Nanobody variants against flagellar protein FliS

Target, bacterial flagellar protein FliS: MTNPYDIYIKTDIETASPLKQIIMLYDKAIVSLKQAVEDIKNNRIKDKVENIHKATDIILALDAALDLEKGGEIAKNLKDLYNFAYNKLLEAHAKNDTELINDIIEILETLRSAWEEIESKS

Starting nanobody, numbered sequentially rather than by an antibody scheme: EVQLVESGGGLVQPGGSLTLSCAASGFTIRKSLMAWYRQAPGKKRELVAGVYGPRLTEYMDSVKGRFTISRDNAKNSVYLQMNSLRAEDTAVYYCAAKDLSSLGLLYWGQGTLVTVSS

Structure prediction before any mutation:
């Protein structure tokens, strides 16, 4: 029943499709987190902080853009997932826990693939 | 055809232990955030614990240190070890799957009753 375009609040910006914009945000967050894992492995603390901050900002933006009224149960479920990922990223950042970051990357990659499948069929 | 089947509920004395099991079929739990919820009579259903991996877990405050959630991807199953049980833990316990491949679509089992009583 839920229209995938209703999961997120529509904007007046008219350049790229809303689903492609969501997918691009996922890609940027995933790339930043993969870089943060490498930064931890190579003791690049300033770069790690910057890359995790980029990813958490993107997750906060994805969360803030959800339309909880029109997006139904899927929007509510995504909100819970984004809050979970955000809090676990803060934990991983504090502990330099690359395994935890990799689990979060896998979650985001799976969600990204789900969005891509929907976008390709629309 | 997606099914979650809970088992292991029953009557137990305060301070006792139970292990709940949840067998999934029709999908692989590897791409899901798995969880246990509970609902006591007259109350709303509440999250008890969630798991994606060994370090990616969450627990409600009242069960921290007493309950342990785990998953076995090879057996496509999720478990809840409940120790130091209290009367307020009495509820129907539901297994749930948040399917990441479907943007977090939520599936529910039918529930298993846990009664903590003398």
């Amino acid at each position: 029943m839920t229209n995938p375009y209703d999961i997120y609040i529509k904007t007046d910006i008219e350049t790229a499709s809303p689903l492609k914009q969501i997918i691009m945000l996922y890609d940027k967050a995933i790339v930043s987190l993969k870089q943060a894992v490498e930064d931890i492995k190579n003791n690049r603390i300033k770069d790690k902080v910057e890359n995790i901050h980029k990813a958490t900002d993107i997750i906060l933006a994805l969360d803030a853009a959800l339309d909880l009224e029109k997006g139904g149960e899927i929007a509510k479920n995504l909100k819970d997932l984004y809050n979970f990922a955000y809090n676990k990223l803060l934990e991983a950042h504090a502990k330099n826990d690359t395994e935890l970051i990799n689990d979060i990357i896998e979650i985001l990659e799976t969600l990204r693939s789900a969005w891509e499948e929907i976008e390709s069929k629309s | 055809e997606v099914q979650l089947v809970e088992s292991g509920g029953g009557l137990v004395q305060p301070g006792g232990s139970l292990t709940l099991s949840c067998a999934a079929s029709g999908f692989t739990i590897r791409k899901s955030l798995m969880a246990w919820y509970r609902q006591a009579p007259g109350k709303k259903r509440e999250l008890v614990a969630g798991v994606y991996g060994p370090r990616l877990t969450e627990y409600m405050d009242s069960v921290k240190g007493r309950f342990t959630i785990s998953r076995d991807n090879a057996k496509n199953s999720v478990y809840l070890q409940m120790n130091s049980l209290r009367a307020e833990d009495t509820a129907v316990y539901y297994c749930a799957a948040k399917d990441l491949s479907s943007l977090g679509l939520l599936y529910w089992g039918q529930g298993t009753l846990v009664t903590v009583s003398s």

All structures and binding effects here are computed predictions, and none is an experimental measurement.

1. The first variant combines p.Arg30Leu in CDR1 with p.Leu103Phe in CDR3. Binder Arg30 forms a salt bridge with target Glu106, and binder Leu103 lies against target Ile74, Ala114, Trp115 and Ile118. The variant is predicted to lose much of the starting affinity. It yields no reliable pose, so a lost charge pair and an oversized ring are only possible causes. The start remains the working design.

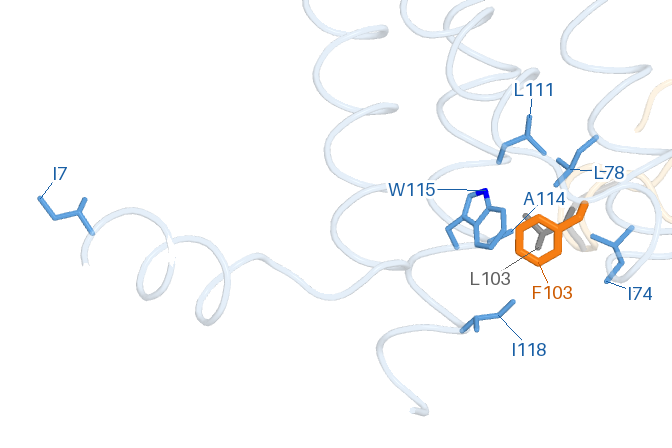
Binder p.Leu103Phe near target Ile74, Ala114, Trp115 and Ile118, with the old side chain gray, the new one orange and target residues blue. These views use one predicted model apiece and draw its polar contacts as dashes; the text goes by what most predictions agree on, which may be fewer bonds.

2. The change p.Leu103Ile alters only the leucine facing target Ile74, Ala114, Trp115 and Ile118. Predicted outcome: binder far looser than the working design. The new contacts cannot be placed with confidence. Isoleucine matches leucine in size but branches nearer the backbone, which suggests that shape matters at this hydrophobic patch.

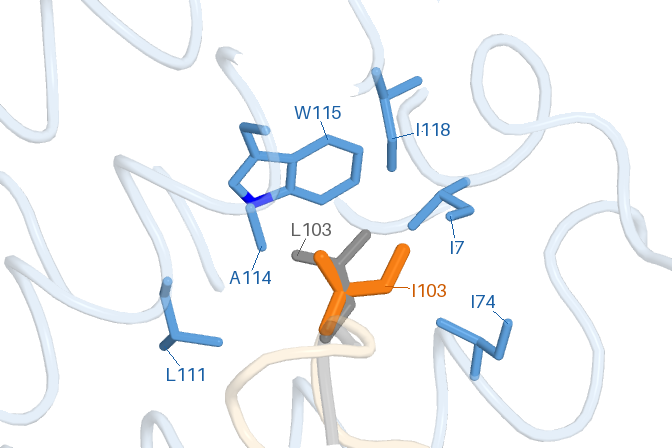
Binder p.Leu103Ile near target Ile74, Ala114, Trp115 and Ile118.

3. In CDR3, p.Lys98Tyr replaces a lysine that forms a salt bridge with target Asp80 and touches Leu81. With this change, the expected result is a large improvement in binding. Tyr98 rests against target Asn77, Asp80 and Leu81 and hydrogen-bonds to Asp80. Binder Leu33 gains contact with target Leu81 and binder Glu58 pairs with target Lys88, while binder Lys31 leaves target Thr110. The ring probably covers more of the helix while still offering the aspartate a polar partner. This variant becomes the working design.

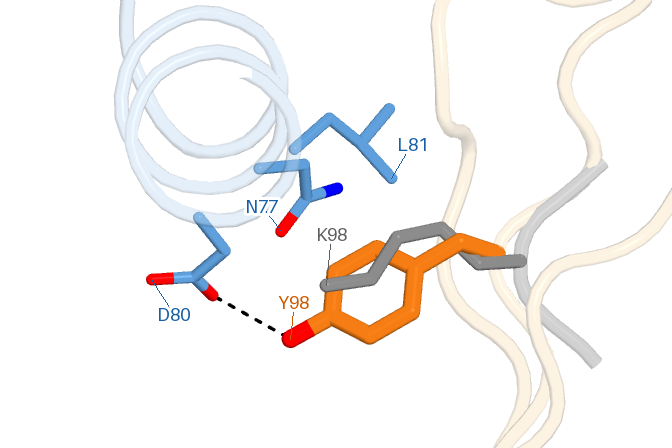
Binder p.Lys98Tyr beside target Asn77, Asp80 and Leu81.

4. The change p.Leu106Met replaces a CDR3 leucine that leans on target Asn77. This form of the binder is predicted to grip the target far less tightly. Met106 still touches Asn77, so the contacts do not explain the loss. Leu106 stays.

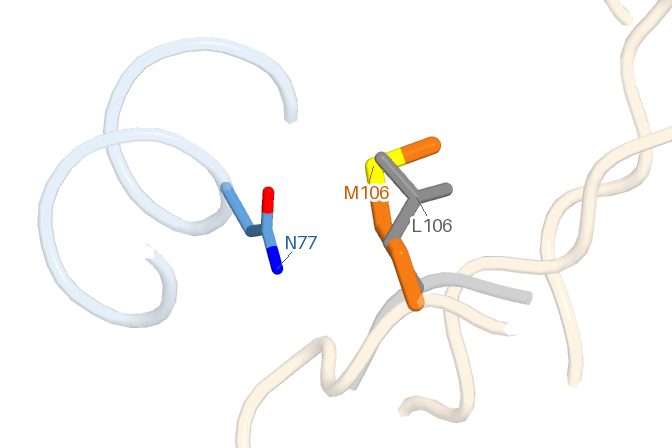
Binder p.Leu106Met beside target Asn77.

5. This variant pairs p.Leu56Ile in CDR2 with p.Leu106Phe. Binder Leu56 touches target Phe84, Lys88 and Asp103, and binder Leu106 touches target Asn77. The variant loses a great deal of predicted affinity. No dependable complex emerges. Both changes keep hydrophobic character while altering shape, so poor fit is plausible, but neither can be singled out.

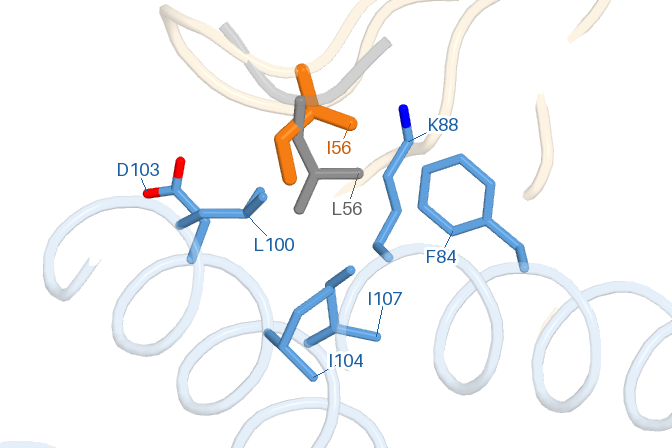
Binder p.Leu56Ile near target Phe84, Lys88, Leu100 and Asp103.

6. The changes p.Tyr52His in CDR2 and p.Leu100Gln in CDR3 come together. Binder Tyr52 touches target Glu106 and Ile107 and hydrogen-bonds to the glutamate; binder Leu100 sits among target Leu81, Ile107, Thr110 and Leu111. Predicted outcome: binding much weaker than in the working design. The pose is too uncertain to read. A polar amide may be costly in such a largely hydrophobic site, though the histidine could also contribute.

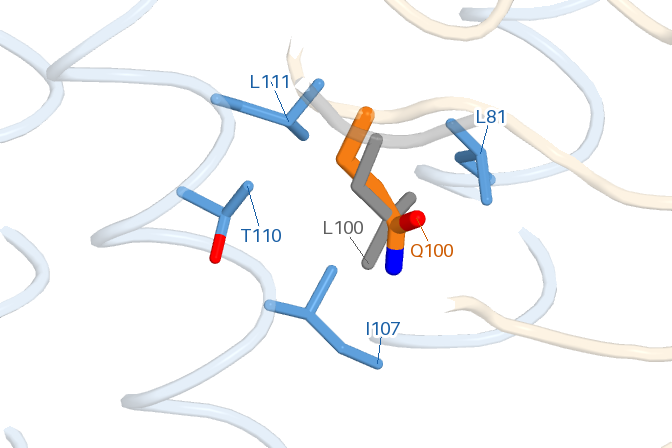
Binder p.Leu100Gln among target Leu81, Ile107, Thr110 and Leu111.

7. The change p.Tyr98Arg replaces the ring that covers target Asn77, Asp80 and Leu81 and hydrogen-bonds to Asp80. Were the binder to take it on, the predicted result would be a large loss of binding. Arg98 forms a salt bridge with Asp80, hydrogen-bonds to Asn77 and still touches Leu81. Packing is lost between binder Glu58 and target Lys88, and between binder Leu105 and target Ile74. A flexible, charged chain seems a poor substitute for the ring, even with an acidic partner nearby.

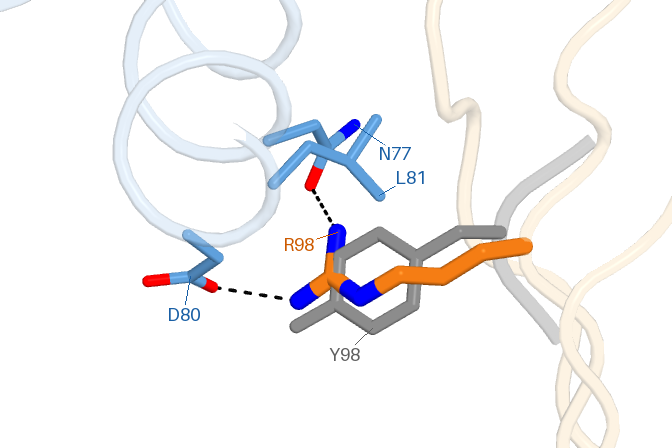
Binder p.Tyr98Arg beside target Asn77, Asp80 and Leu81.

8. Two CDR2 changes come together, p.Leu56Asn and p.Glu58Asn. Binder Leu56 touches target Phe84, Lys88 and Asp103; binder Glu58 touches Phe84, forms a salt bridge with Lys88 and lies near the like charge of target Glu91. This form is predicted to grip the target more tightly. Asn56 contacts target Phe84, Lys88 and Leu100, and hydrogen-bonds to Asp103 and the Leu100 backbone. Asn58 keeps only Phe84, and binder Tyr52 gains contact with Phe84 and Asp103. New hydrogen bonds and relief of repulsion may outweigh the lost salt bridge. Both changes enter the working design.

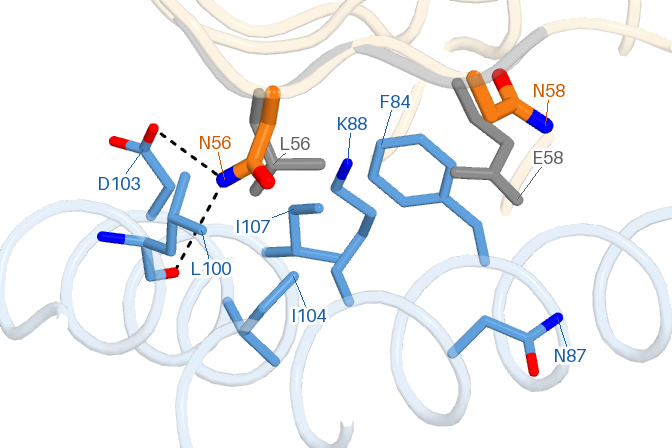
Binder p.Leu56Asn and p.Glu58Asn near target Phe84, Lys88, Leu100 and Asp103.

9. The change p.Tyr52Phe removes the hydroxyl from a ring that touches target Phe84, Asp103, Glu106 and Ile107 and hydrogen-bonds to Glu106. The variant is predicted to lose affinity. Phe52 keeps the same neighbours but cannot make the hydrogen bond, which points to that bond as a useful part of the interface.

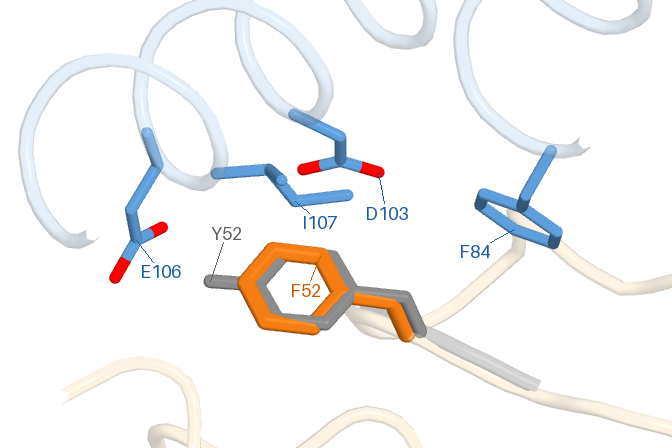
Binder p.Tyr52Phe among target Phe84, Asp103, Glu106 and Ile107.

10. The change p.Leu103Ile returns on the current working design, where the leucine still meets target Ile74, Ala114, Trp115 and Ile118. Computed outcome: binder likely looser. Ile103 trades Ile74 for target Leu78 and keeps the rest, while binder Leu105 also loses Ile74. The altered branching appears to leave that target residue less well covered.

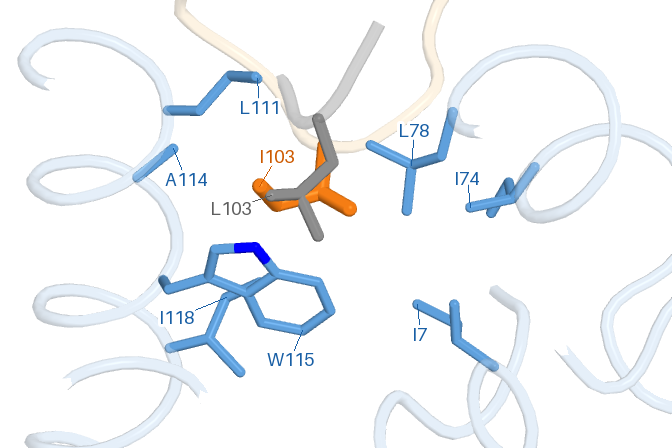
Binder p.Leu103Ile near target Ile74, Leu78, Ala114, Trp115 and Ile118.

11. In CDR2, p.Gly53Ser replaces a glycine that only grazes target Asp103. With this change, the expected result is an improvement in binding. Ser53 hydrogen-bonds to Asp103, and binder Asn56 now packs against that aspartate too. The small hydroxyl probably gives the carboxylate another donor without crowding it. Ser53 joins the working design.

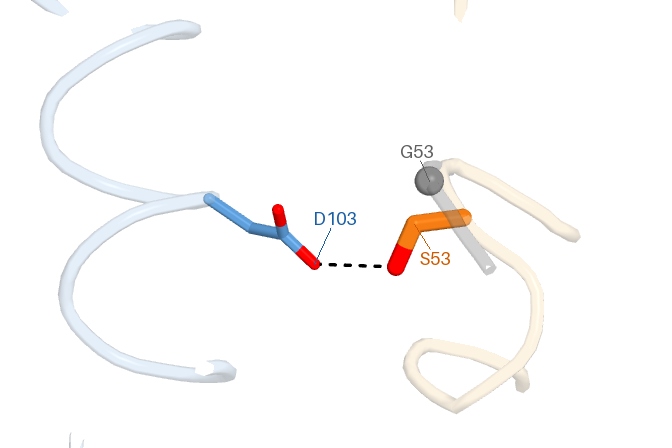
Binder p.Gly53Ser beside target Asp103.

12. This variant combines p.Arg55His in CDR2 with p.Leu106Thr. Binder Arg55 forms salt bridges with target Asp97, in a loop, and Glu99; binder Leu106 rests on target Asn77. This form is modelled to hold the target less tightly. His55 touches target Glu99 and Leu100 without either salt bridge, and Thr106 hydrogen-bonds to Asn77. A shorter, mostly neutral histidine likely suits the acidic patch less well, but its effect is not separated from the threonine's.

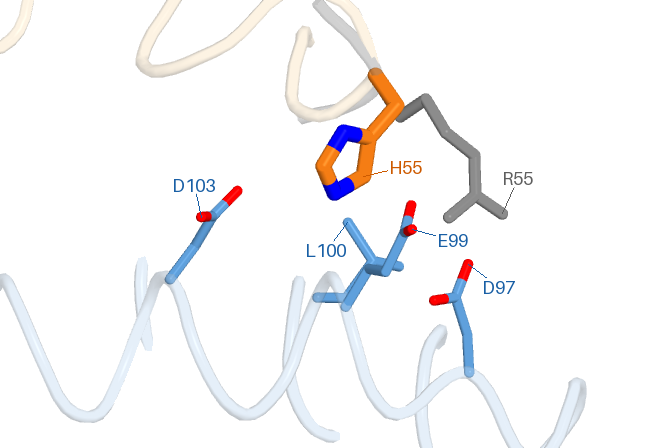
Binder p.Arg55His near target Asp97, Glu99 and Leu100.

13. The changes are p.Asn56Leu and p.Tyr98Glu. Binder Asn56 touches target Phe84, Lys88, Leu100 and Asp103, binder Tyr98 touches target Asn77, Asp80 and Leu81, and each hydrogen-bonds to its aspartate. The variant loses predicted affinity. Leu56 adds target Ile104 but gives up the hydrogen bond, and Glu98 retains only Leu81. Binder Leu33 leaves Leu81, while binder Lys31 regains target Thr110. Both aspartates lose a donor, and either loss could account for the decline.

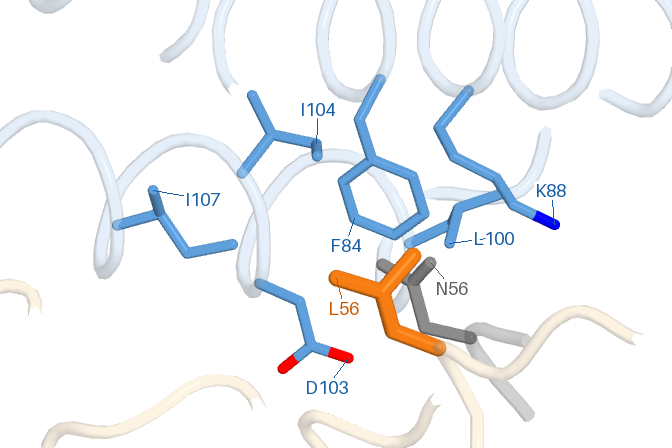
Binder p.Asn56Leu near target Phe84, Lys88, Leu100, Asp103 and Ile104.

14. The change p.Tyr98Lys puts the starting residue in place of the tyrosine on target Asn77, Asp80 and Leu81. Predicted outcome: binder looser than the working design. Lys98 recovers the Asp80 salt bridge and touches Leu81, and binder Lys31 returns to target Thr110. However, binder Leu33, Asn56 and Asn58 lose their packing against target Leu81, Asp103 and Phe84, respectively. The tyrosine may therefore help seat the other loops as well.

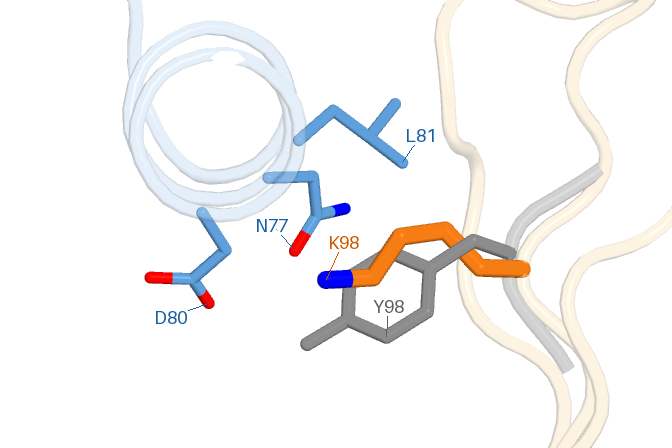
Binder p.Tyr98Lys beside target Asn77, Asp80 and Leu81.

15. Two CDR3 changes come together, p.Leu100Trp and p.Leu106Gln. Binder Leu100 touches target Leu81, Ile107 and Thr110, and binder Leu106 touches target Asn77. This form is predicted to grip the target much less tightly. Trp100 adds target Leu111, Gln106 only brushes Asn77, and binder Leu33 and Tyr98 both lose Leu81. The bulky indole may push its neighbours off the helix, although the glutamine could share the blame.

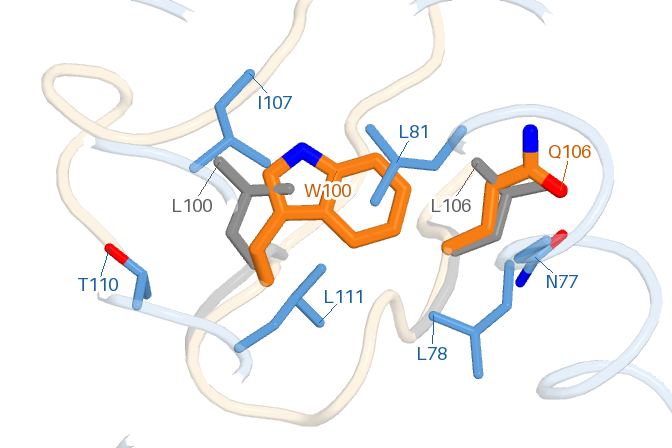
Binder p.Leu100Trp and p.Leu106Gln near target Asn77, Leu81, Ile107, Thr110 and Leu111.

16. This variant pairs p.Thr57Trp in CDR2 with p.Tyr98Ala. Binder Thr57 hydrogen-bonds through its backbone to target Lys88, and binder Tyr98 covers target Asn77, Asp80 and Leu81. Were the binder to take on both, a large loss of binding would be expected. The complex has no trustworthy pose. Removing the ring is a plausible cause given the other variants at position 98, but the tryptophan's share is unknown.

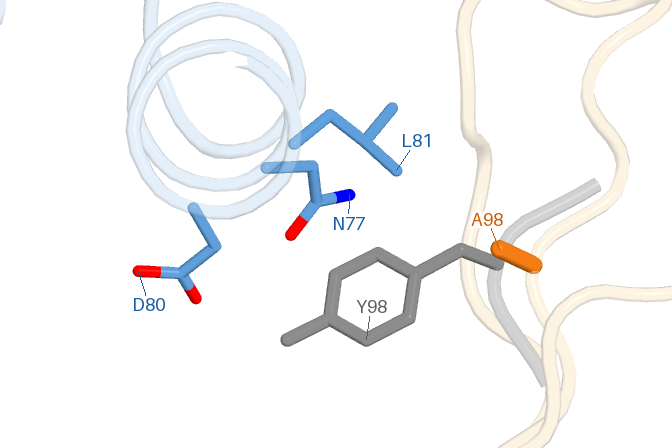
Binder p.Tyr98Ala beside target Asn77, Asp80 and Leu81.

17. The change p.Leu106Glu replaces the leucine resting on target Asn77. Computed outcome: binder likely far looser than the working design. Glu106 of the binder still touches Asn77 but sits close to target Glu73. Binder Tyr98 loses its hydrogen bond to target Asp80 and its packing against Asp80 and Leu81. Repulsion between the glutamates may shift CDR3, though the loss with neutral methionine suggests that charge is only part of this position's sensitivity.

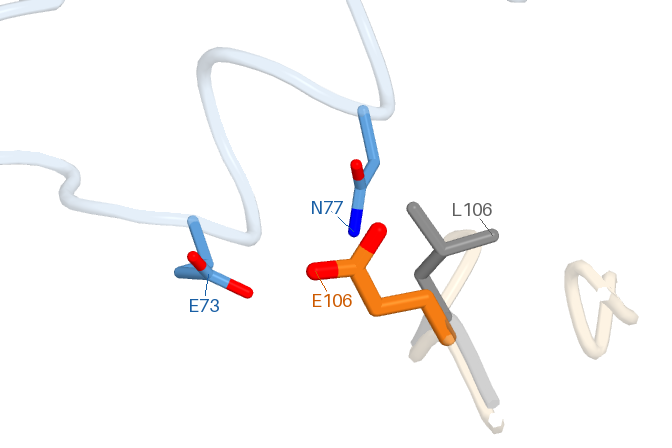
Binder p.Leu106Glu near target Glu73 and Asn77.

18. The change p.Tyr52Leu replaces the tyrosine that lies among target Phe84, Asp103, Glu106 and Ile107 and hydrogen-bonds to Glu106. The variant's predicted affinity falls steeply. Leu52 loses Glu106 entirely while keeping the other neighbours. The drop is larger than with phenylalanine on an earlier working design, suggesting that both ring and hydroxyl contribute.

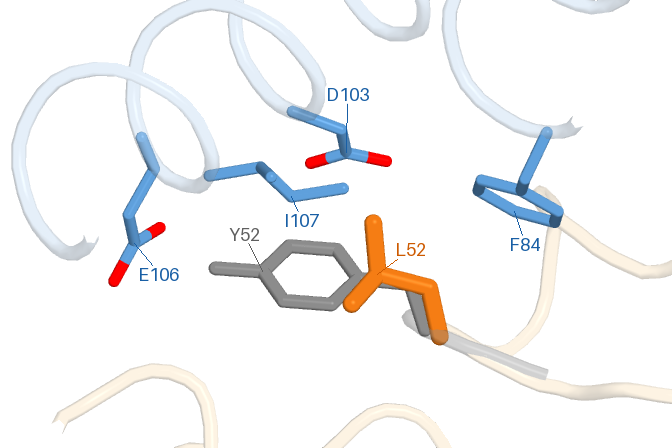
Binder p.Tyr52Leu among target Phe84, Asp103, Glu106 and Ile107.

19. This variant combines p.Asn56Leu and p.Leu106Glu. Binder Asn56 touches target Phe84, Lys88, Leu100 and Asp103, hydrogen-bonding to the aspartate, and binder Leu106 touches target Asn77. This form is predicted to hold the target far less tightly. Leu56 loses the hydrogen bond and reaches target Ile104. The new glutamate hydrogen-bonds to Asn77 but lies near target Glu73, and binder Tyr98 again loses target Asp80 and Leu81. The resemblance to variant 17 suggests that the glutamate could explain much of the loss.

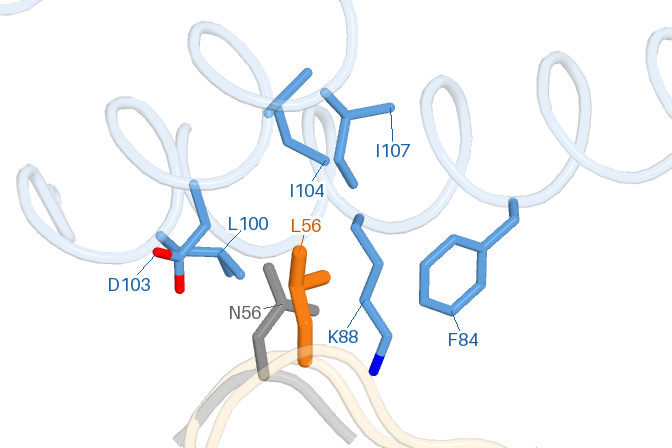
Binder p.Asn56Leu near target Phe84, Lys88, Leu100, Asp103 and Ile104.

The best design of the series is variant 11, which carries p.Gly53Ser, p.Leu56Asn, p.Glu58Asn and p.Lys98Tyr. It is predicted to bind far better than the start, and its interface is modelled with confidence.

Final sequence: EVQLVESGGGLVQPGGSLTLSCAASGFTIRKSLMAWYRQAPGKKRELVAGVYSPRNTNYMDSVKGRFTISRDNAKNSVYLQMNSLRAEDTAVYYCAAYDLSSLGLLYWGQGTLVTVSS

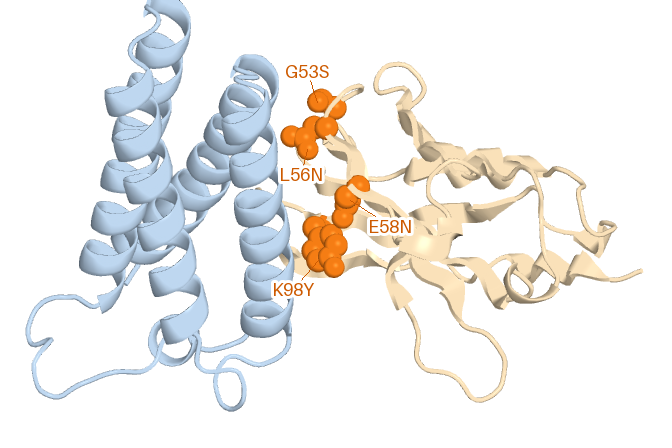
The whole final complex, with the target pale blue, the binder pale orange and the side chains that differ from the start as orange spheres.

On this mostly helical face of FliS, the predictions favor hydrogen-bond donors for the acidic residues and closely fitted side chains for the hydrophobic ones. In CDR3, they favor binder Tyr98 across target Asn77, Asp80 and Leu81, ahead of lysine or arginine despite their salt bridges. They prefer leucine to isoleucine at binder position 103, facing target Ile74, Ala114, Trp115 and Ile118, and leucine to methionine or glutamate at binder position 106, beside target Asn77. Binder Leu100 also appears worth keeping, though it is only varied alongside other changes.

In CDR2, the predictions favor binder Tyr52 bonded to target Glu106, and small polar residues, Ser53 and Asn56, around target Asp103. Support for binder Asn56, for neutral Asn58 on target Phe84, and for Arg55 against target Asp97 and Glu99 comes only from paired changes. The predictions argue against a negative charge near target Glu73, against removing either interface tyrosine, and against assuming that one hydrophobic side chain can stand in for another of similar size.